The target was a DUF4351 domain-containing protein from the cyanobacterial group Oscillatoriophycideae, and the sequence used may be only one domain of it. The binder was an antibody Fv.

Target sequence: MQITTSWMRQGIEQGIEQGIEQGIERGIERGIERGIEREKTLILRQLKRKLGEINPALETQIMELSIDDVEALGEALFDFSAVEDLINWLNTLTA

Starting design: VH: QVQLQESGPGLVKPSQTLSLTCSFSGFSFTKSFMKIGWIRQPSGKGLEWLAHIYSKGTKEYNPSLKSRLTISKDTSKNQVSLKITSVTAADTAVYFCARSDLVNPDDGSWGQGTLVTVSS VL: DIQMTQSTSSLSASVGDRVTITCRASQSVSNYLNWYQQKPGKAVKLLIYWASRLASGVPSRFSGSGSGTDYTLTISSLQQEDFATYFCQQGFITPYTFGQGTKLEIK

Predicted structure:
């Protein structure tokens, strides 16, 4: 005989709802992080197409930029014609 | 005026730790891609890059020496330090600190160097 | 590790000469290549960065060229103060290695 009382059923339903809510919250957080990483990767690929090879240390530093700085870089790169332009632009940023 | 000056112990016994300090002035160590690093030159030999530290704290080490090297900074004192553990006679050299921007230094300012001799 | 080779360790020349110093990398360094001047008792001086860019305060008689694995420093008209040792360095991949140097001496 499987008898579930109304207060036991409410407890199970609340636990499921909280589990789903936490899962959605984690999924949104991971989605935002992945979106930012993909944007940085795209901008880095565009820089390489426009300027040629970029050394690994510079790539690492670009991947560590804030999202606001990366988006500004994405707009600025249209004005770059050489790696020196990228370096000069990056040197305007404050640590 | 941009200046970097190395200071060190002069003489160190084998197996001890060598500690070096680079004191700098005439610029702020605040640009994200600015770095200060260490290069050494044994007598009559070539230059060997040891390590860099970026203004934001990221560190790079020569892989062949990484297990013995520690680079650090103290921004409030305008200093960058290097420690080399377990020294031998092979570590006898003139040690230079140098400032550079990230990939290609456009104002590669070096100190004049400090001699460190490892001898019993 | 990327080895940087300066095939000439010593070079004799006279004031007014055009001097060429070469540097070869064991693999491409993609123009991440610097040239330095070293004189006894003085701080090392950056001459050229990014293979061909003149550093601040460096006389225009200095120039750099090359790409990939082969790079050249040229002094178009040698002056008395140019007698020194010259090093190349790659900045592409750690360790950031130097050539062994070329000493430029008075003939």
């Amino acid at each position: 005989m499987q008898i579930t009382t109304s207060w036991m059923r409410q407890g199970i339903e609340q636990g499921i709802e909280q589990g789903i809510e936490q899962g959605i919250e984690r999924g949104i957080e991971r989605g935002i992080e992945r979106g930012i990483e993909r944007e940085k990767t795209l901008i880095l690929r565009q820089l390489k197409r426009k300027l040629g090879e970029i050394n690994p240390a510079l790539e690492t530093q670009i991947m560590e930029l804030s999202i606001d700085d990366v988006e500004a870089l994405g707009e600025a790169l249209f004005d770059f014609s050489a790696v020196e332009d990228l370096i000069n632009w990056l040197n305007t940023l404050t640590a | 005026q941009v200046q970097l000056q190395e200071s060190g112990p002069g003489l160190v016994k084998p197996s001890q730790t060598l500690s070096l300090t680079c004191s700098f002035s005439g610029f702020s160590f605040t640009k994200s891609f600015m770095k200060i690093g260490w290069i050494r030159q044994p007598s009559g030999k070539g230059l060997e890059w040891l390590a860099h530290i970026y203004s934001k704290g990221t560190k790079e080490y020569n892989p062949s020496l990484k297990s013995r090297l520690t680079i650090s900074k103290d921004t409030s004192k305008n200093q960058v330090s290097l420690k080399i553990t377990s020294v031998t006679a092979a570590d006898t050299a003139v040690y230079f600190c140098a400032r550079s921007d990230l990939v290609n230094p456009d104002d590669g300012s070096w100190g004049q160097g400090t001699l460190v001799t490892v001898s019993s | 590790d990327i080895q940087m080779t300066q095939s000439t360790s010593s070079l004799s020349a006279s004031v007014g000469d055009r001097v060429t110093i070469t540097c070869r990398a064991s693999q491409s360094v993609s123009n991440y290549l610097n040239w330095y001047q070293q004189k006894p008792g003085k701080a090392v001086k950056l001459l050229i960065y990014w293979a061909s860019r003149l550093a601040s305060g460096v006389p225009s008689r200095f120039s750099g060229s090359g790409s990939g694995t082969d790079y050249t420093l040229t002094i178009s008209s040698l002056q008395q103060e140019d007698f020194a040792t010259y090093f190349c360095q790659q900045g592409f991949i750690t360790p950031y290695t130097f050539g062994q140097g070329t000493k430029l001496e008075i003939k």

The site comprised two largely helical stretches of the target, E53 to L65 and the C-terminal region ending at A95. It offered hydrophobic side chains such as L58, I62, L65, I87 and L90, alongside polar ones such as E53, N55, Q61 and N91.

Binder residues are marked HC (heavy chain) or LC (light chain), and unmarked residues belong to the target. Numbering runs sequentially along each chain and follows no antibody scheme. Each variant was compared with its parent, the best design up to that point. All structures and outcomes here were computed, and none was measured.

## Variant 1: LC G91S

The prediction was that LC G91S, in CDR-L3, greatly strengthened binding, so this variant became the parent. The glycine backbone had hydrogen-bonded to N55, whereas serine only grazed that residue.

The gains lay on the other chain: HC K31 formed a hydrogen bond to N91, HC F33 reached I62, and HC V103 settled against L90. Meanwhile, the salt bridge from HC K56 to E64 disappeared, as did the contacts of LC S30 and LC Y32 with E53. Serine allows fewer backbone conformations than glycine, so it may have reshaped the loop and seated the heavy chain better on the hydrophobic surface.

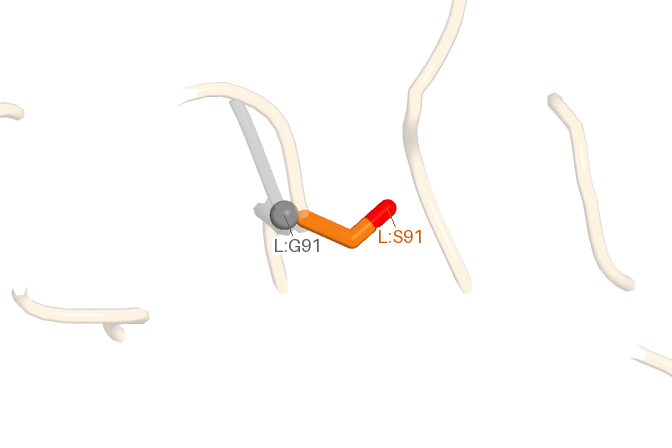
LC G91S, with the old binder laid onto the new pose, the old residue gray and the new one orange; target residues, blue in close-ups, were too distant to be drawn here. Dashes in these pictures mark polar contacts in a single prediction; the text goes by what most predictions agree on, which may be fewer bonds.

## Variant 2: HC L102F

If tested, HC L102F would be expected to come out far behind the parent. This CDR-H3 leucine had rested against A57, L58 and Q61, but with phenylalanine the complex could not be modelled reliably. Both side chains are hydrophobic, which suggested a problem of shape: a larger, flat ring may not have fitted where the branched leucine met the helix.

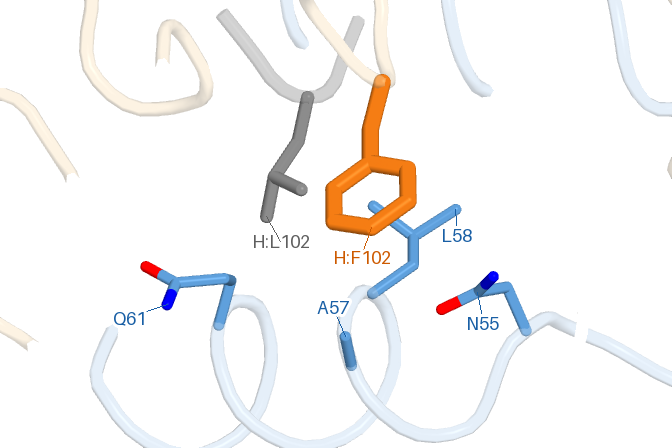
HC L102F beside target residues N55, A57, L58 and Q61.

## Variant 3: HC K31L

The HC K31L variant was predicted to bind far less avidly than the parent. Lysine in this CDR-H1 position had hydrogen-bonded to N91, which a leucine side chain cannot do. A polar residue seemed better suited here, although without a trustworthy structure for the variant, the loss could not be pinned on that bond.

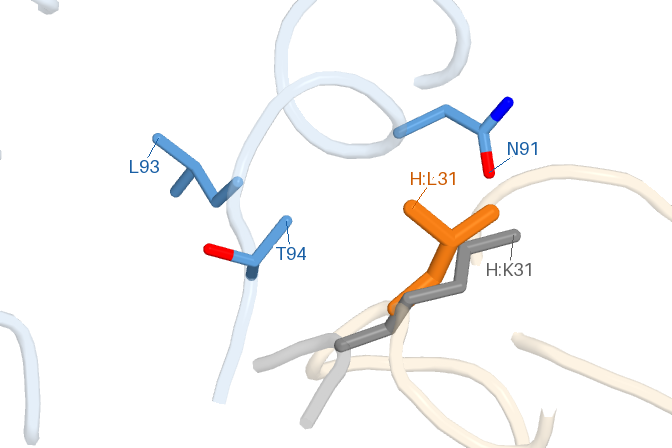
HC K31L with target residues N91, L93 and T94.

## Variant 4: HC S32P

Set against the parent, HC S32P was roughly equivalent in predicted binding, and it was not kept. The CDR-H1 serine had hydrogen-bonded to the backbone of L93, T94 and A95. Proline, which has neither a hydroxyl nor a backbone NH, lay against L65 and T94 instead. HC K31 also lost its bond to N91, and HC V103 its contact with L58. The new packing may have offset these losses.

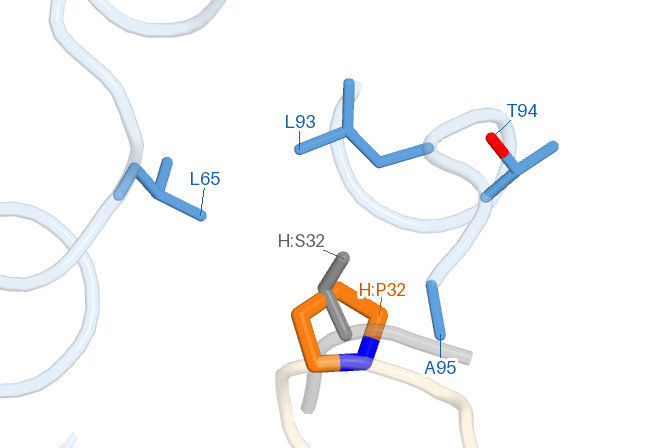
HC S32P near L65, L93, T94 and A95 of the target.

## Variant 5: LC F92W

With LC F92W, modelled affinity for the target increased, and the substitution was carried forward. Phenylalanine at this CDR-L3 position had touched only P56, while tryptophan extended along E53, I54, N55 and P56. Its broader ring system probably helped by covering the target loop that leads into the helix.

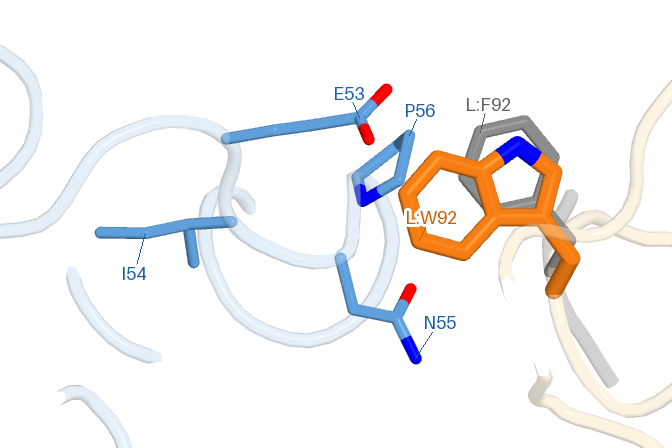
LC F92W alongside target residues E53 to P56.

## Variant 6: LC W92Y

LC W92Y looked like a wash in the predictions, so tryptophan stayed. Tyrosine retained the packing against P56 and hydrogen-bonded to E53, but gave up the wider coverage of the loop. LC W50 also lost contact with I87. In this parent, the polar bond may have compensated for the smaller ring.

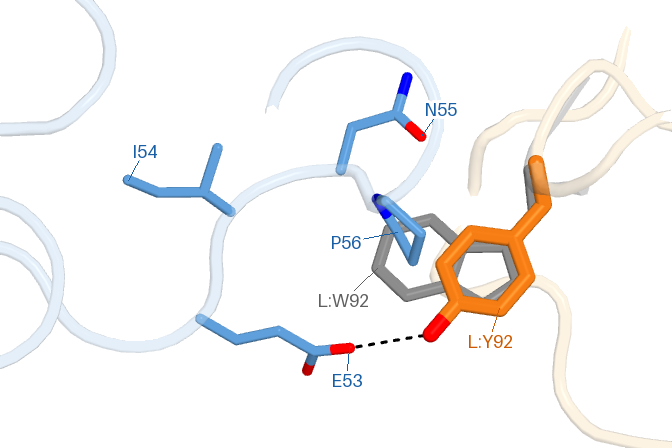
LC W92Y with E53, I54, N55 and P56 of the target.

## Variant 7: HC F33Y

The expectation from modelling was that HC F33Y weakened binding severely. This CDR-H1 phenylalanine had nestled among L58, Q61, I62, L65 and L90, bridging both stretches of the site. Tyrosine kept Q61 and L90 and touched T94, but lost L58, I62 and L65. Its neighbors HC T30, HC K31 and HC S32 also lost hydrogen bonds to the target's C-terminal end.

New polar contacts, from HC K56 to Q61 and E64 and from HC N104 to N91, did not make up the difference. Burying a hydroxyl among hydrocarbon side chains is costly, and this probably displaced the ring.

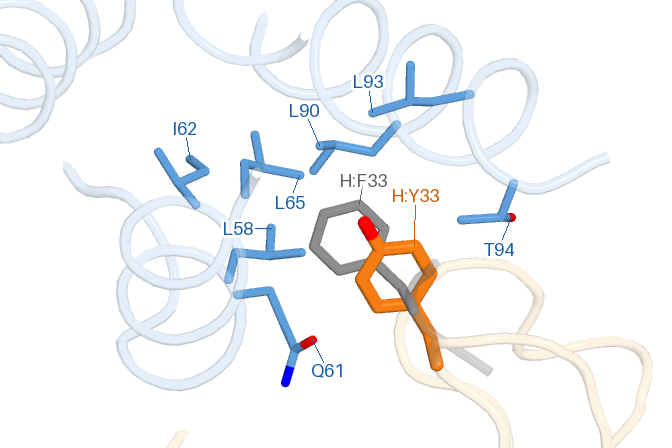
HC F33Y among target residues including L58, Q61, I62, L65 and L90.

## Variant 8: LC W92K

In a test, LC W92K would be expected to trail the parent by a wide margin. No dependable binding arrangement emerged, so the new contacts were unknown. Although lysine might in principle pair with E53, a flexible, charged chain was probably a poor replacement for the flat surface that tryptophan had laid over E53 to P56.

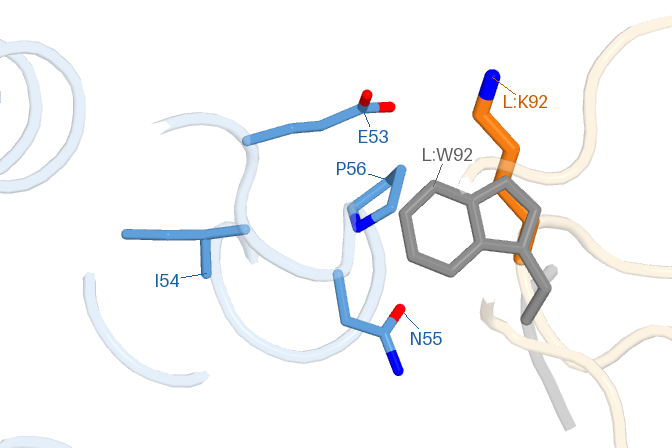
LC W92K next to target residues E53 to P56.

## Variant 9: HC D101S

The HC D101S variant was computed to bind more avidly than the parent, and it took the parent's place. The CDR-H3 aspartate had only brushed N91, and serine made no persistent target contact, so direct contacts did not explain the gain.

Elsewhere, hydrogen bonds appeared from HC K31 to the N91 backbone, from HC T58 to Q61, and from the LC W92 backbone to N55. HC T30 lost its backbone bond to A95, and HC S32 let go of L93. One possibility was that removing a charge with no good partner on the target let the surrounding loops settle more favorably.

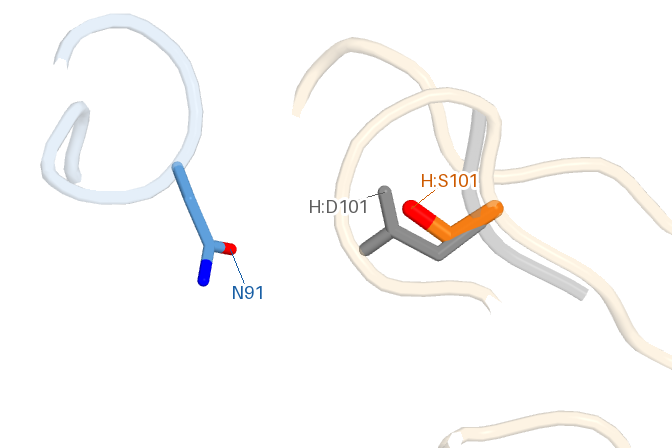
HC D101S and target residue N91.

## Variant 10: LC S30N

Compared with the new parent, LC S30N was about equal in computed binding and was not adopted. Serine and asparagine both hydrogen-bonded to E53 from CDR-L1, so either small polar side chain appeared adequate. A salt bridge also formed between LC R53 and E84, without evident benefit.

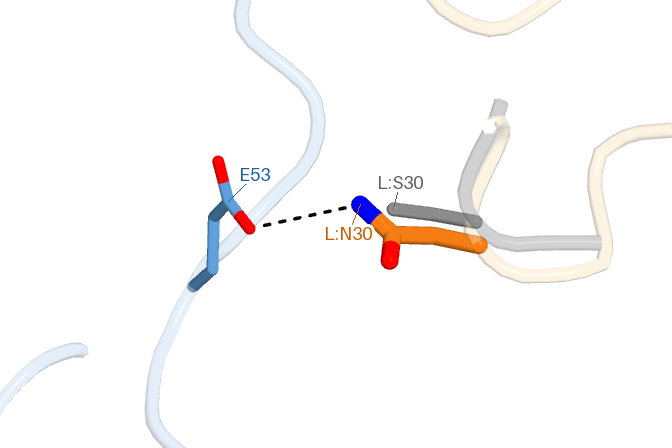
LC S30N beside target residue E53.

## Variant 11: HC S32P

When HC S32P was made in the current parent, predicted affinity more or less stayed put, and serine was retained. Proline exchanged serine's hydrogen bond to the A95 backbone for packing against L93 and T94. HC K31 lost its bond to the N91 side chain, but leaned against that residue and bonded to the L93 backbone. Once more, the exchanges seemed to cancel.

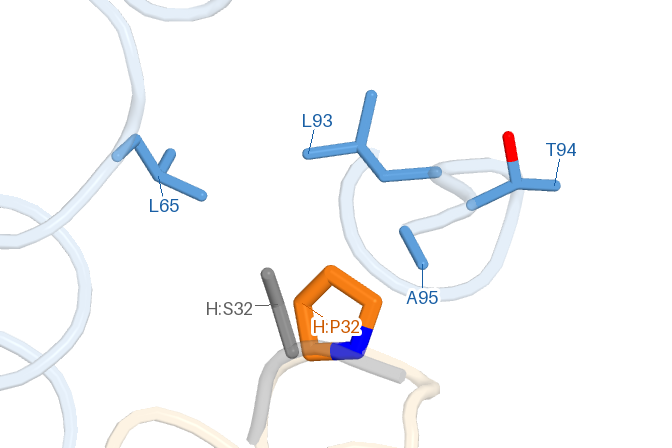
HC S32P with target residues L65, L93, T94 and A95.

## Variant 12: LC W92F

The reversion LC W92F looked like a step backward in predicted binding. Phenylalanine still lay against N55 and P56, but lost E53, I54 and the backbone hydrogen bond to N55. This mirrored variant 5 and supported the inference that tryptophan's extra reach mattered.

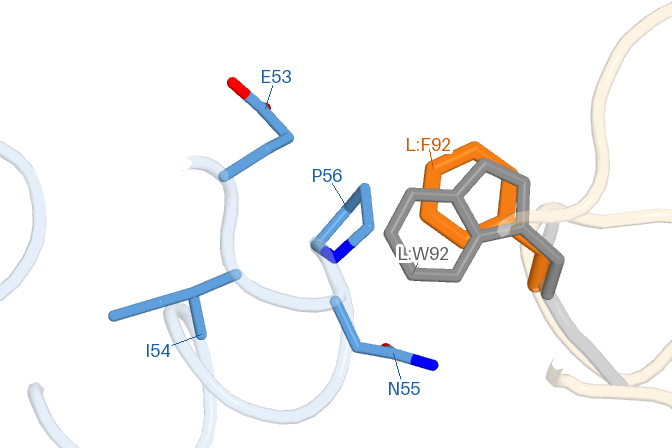
LC W92F alongside E53, I54, N55 and P56 of the target.

## Variant 13: HC S32L

The prediction for HC S32L was weaker binding. In place of serine's bond to A95, leucine contacted L65, L93, T94 and A95, and its backbone bonded to that of L93. HC T30, HC K56 and LC R53 gained polar contacts too. However, HC K31 lost its hydrogen bonds to N91, and HC F33 no longer reached I62. The bulkier residue may have gained its own contacts by shifting more valuable neighbors.

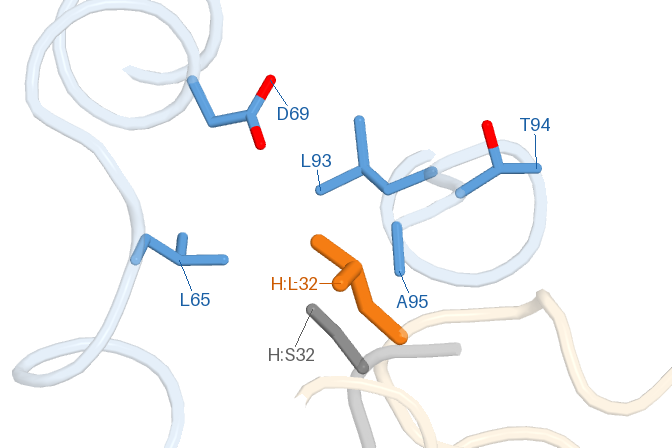
HC S32L near target residues L65, D69, L93, T94 and A95.

## Variant 14: HC S32M

Put to the test, HC S32M would be expected to fall behind the parent. Methionine replaced serine's bond to A95 with packing against L65, L93 and A95 and a backbone bond to L93. Despite some gains elsewhere, HC K31 lost its bond to the N91 side chain, HC T58 its bond to Q61, and HC F33 its contact with I62. Leucine and methionine both cost the I62 contact while proline did not, which made a disturbed HC F33 a plausible cause.

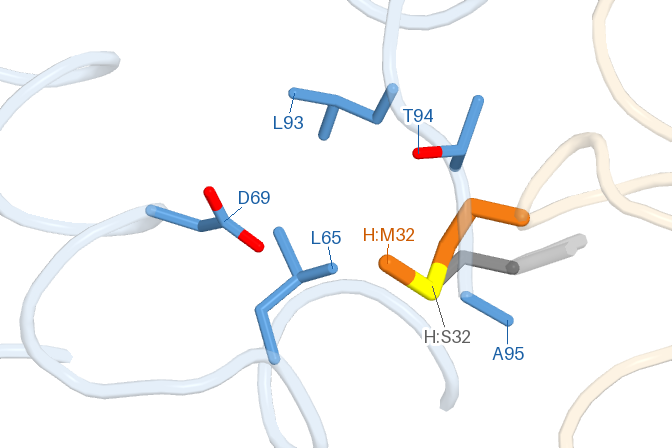
HC S32M with L65, D69, L93, T94 and A95 of the target.

## Variant 15: LC W92Y

In the current parent, LC W92Y was predicted to make binding less avid, and it was set aside. Tyrosine touched only P56, without the bond to E53 seen in variant 6, and the backbone bond to N55 was gone. HC T30 and HC S32 regained backbone bonds, but HC K31 lost its bonds to N91. A substitution that had been neutral before HC D101S was thus unfavorable after it, perhaps because tryptophan now contributed more.

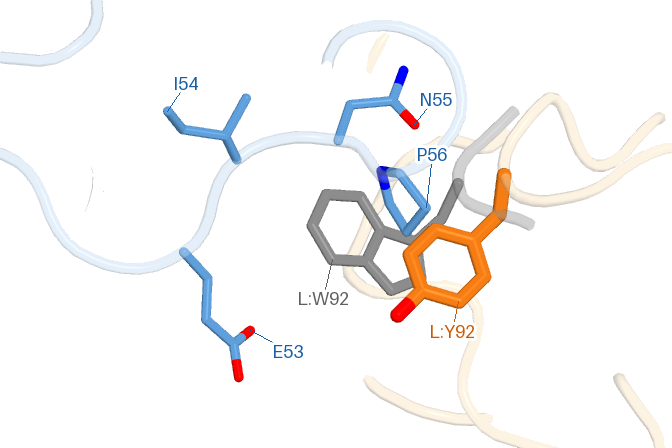
LC W92Y beside target residues E53 to P56.

## What the target asked of a binder

The best design was variant 9, which combined LC G91S, LC F92W and HC D101S. It was predicted to bind far better than the starting design, and its interface was modelled with confidence.

Final design: VH: QVQLQESGPGLVKPSQTLSLTCSFSGFSFTKSFMKIGWIRQPSGKGLEWLAHIYSKGTKEYNPSLKSRLTISKDTSKNQVSLKITSVTAADTAVYFCARSSLVNPDDGSWGQGTLVTVSS VL: DIQMTQSTSSLSASVGDRVTITCRASQSVSNYLNWYQQKPGKAVKLLIYWASRLASGVPSRFSGSGSGTDYTLTISSLQQEDFATYFCQQSWITPYTFGQGTKLEIK

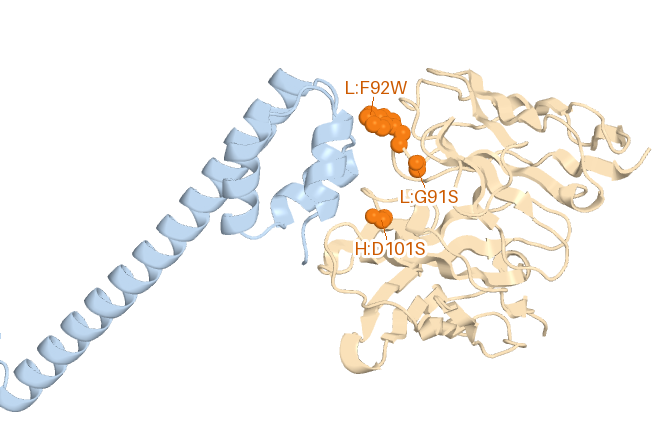
The whole final complex, with the target pale blue, the binder pale orange, and the side chains changed by LC G91S, LC F92W and HC D101S as orange spheres.

The predictions favored closely fitting hydrophobic side chains on the target's helices: HC F33 among L58, I62, L65 and L90, HC L102 against A57, L58 and Q61, and HC V103, which was never varied, against I87 and L90. Over E53 to P56 they favored a broad aromatic surface, most consistently supplied by LC W92. Polar residues suited the polar parts of the site, with HC K31 facing N91 and serine or asparagine at LC 30 facing E53. Serine was preferred to glycine at LC 91 and to aspartate at HC 101, apparently through indirect effects.

At HC 32, the predictions accepted serine or proline but disfavored the bulkier leucine and methionine. They weighed most heavily against a hydroxyl on the HC 33 ring, phenylalanine at HC 102, leucine at HC 31 and lysine at LC 92.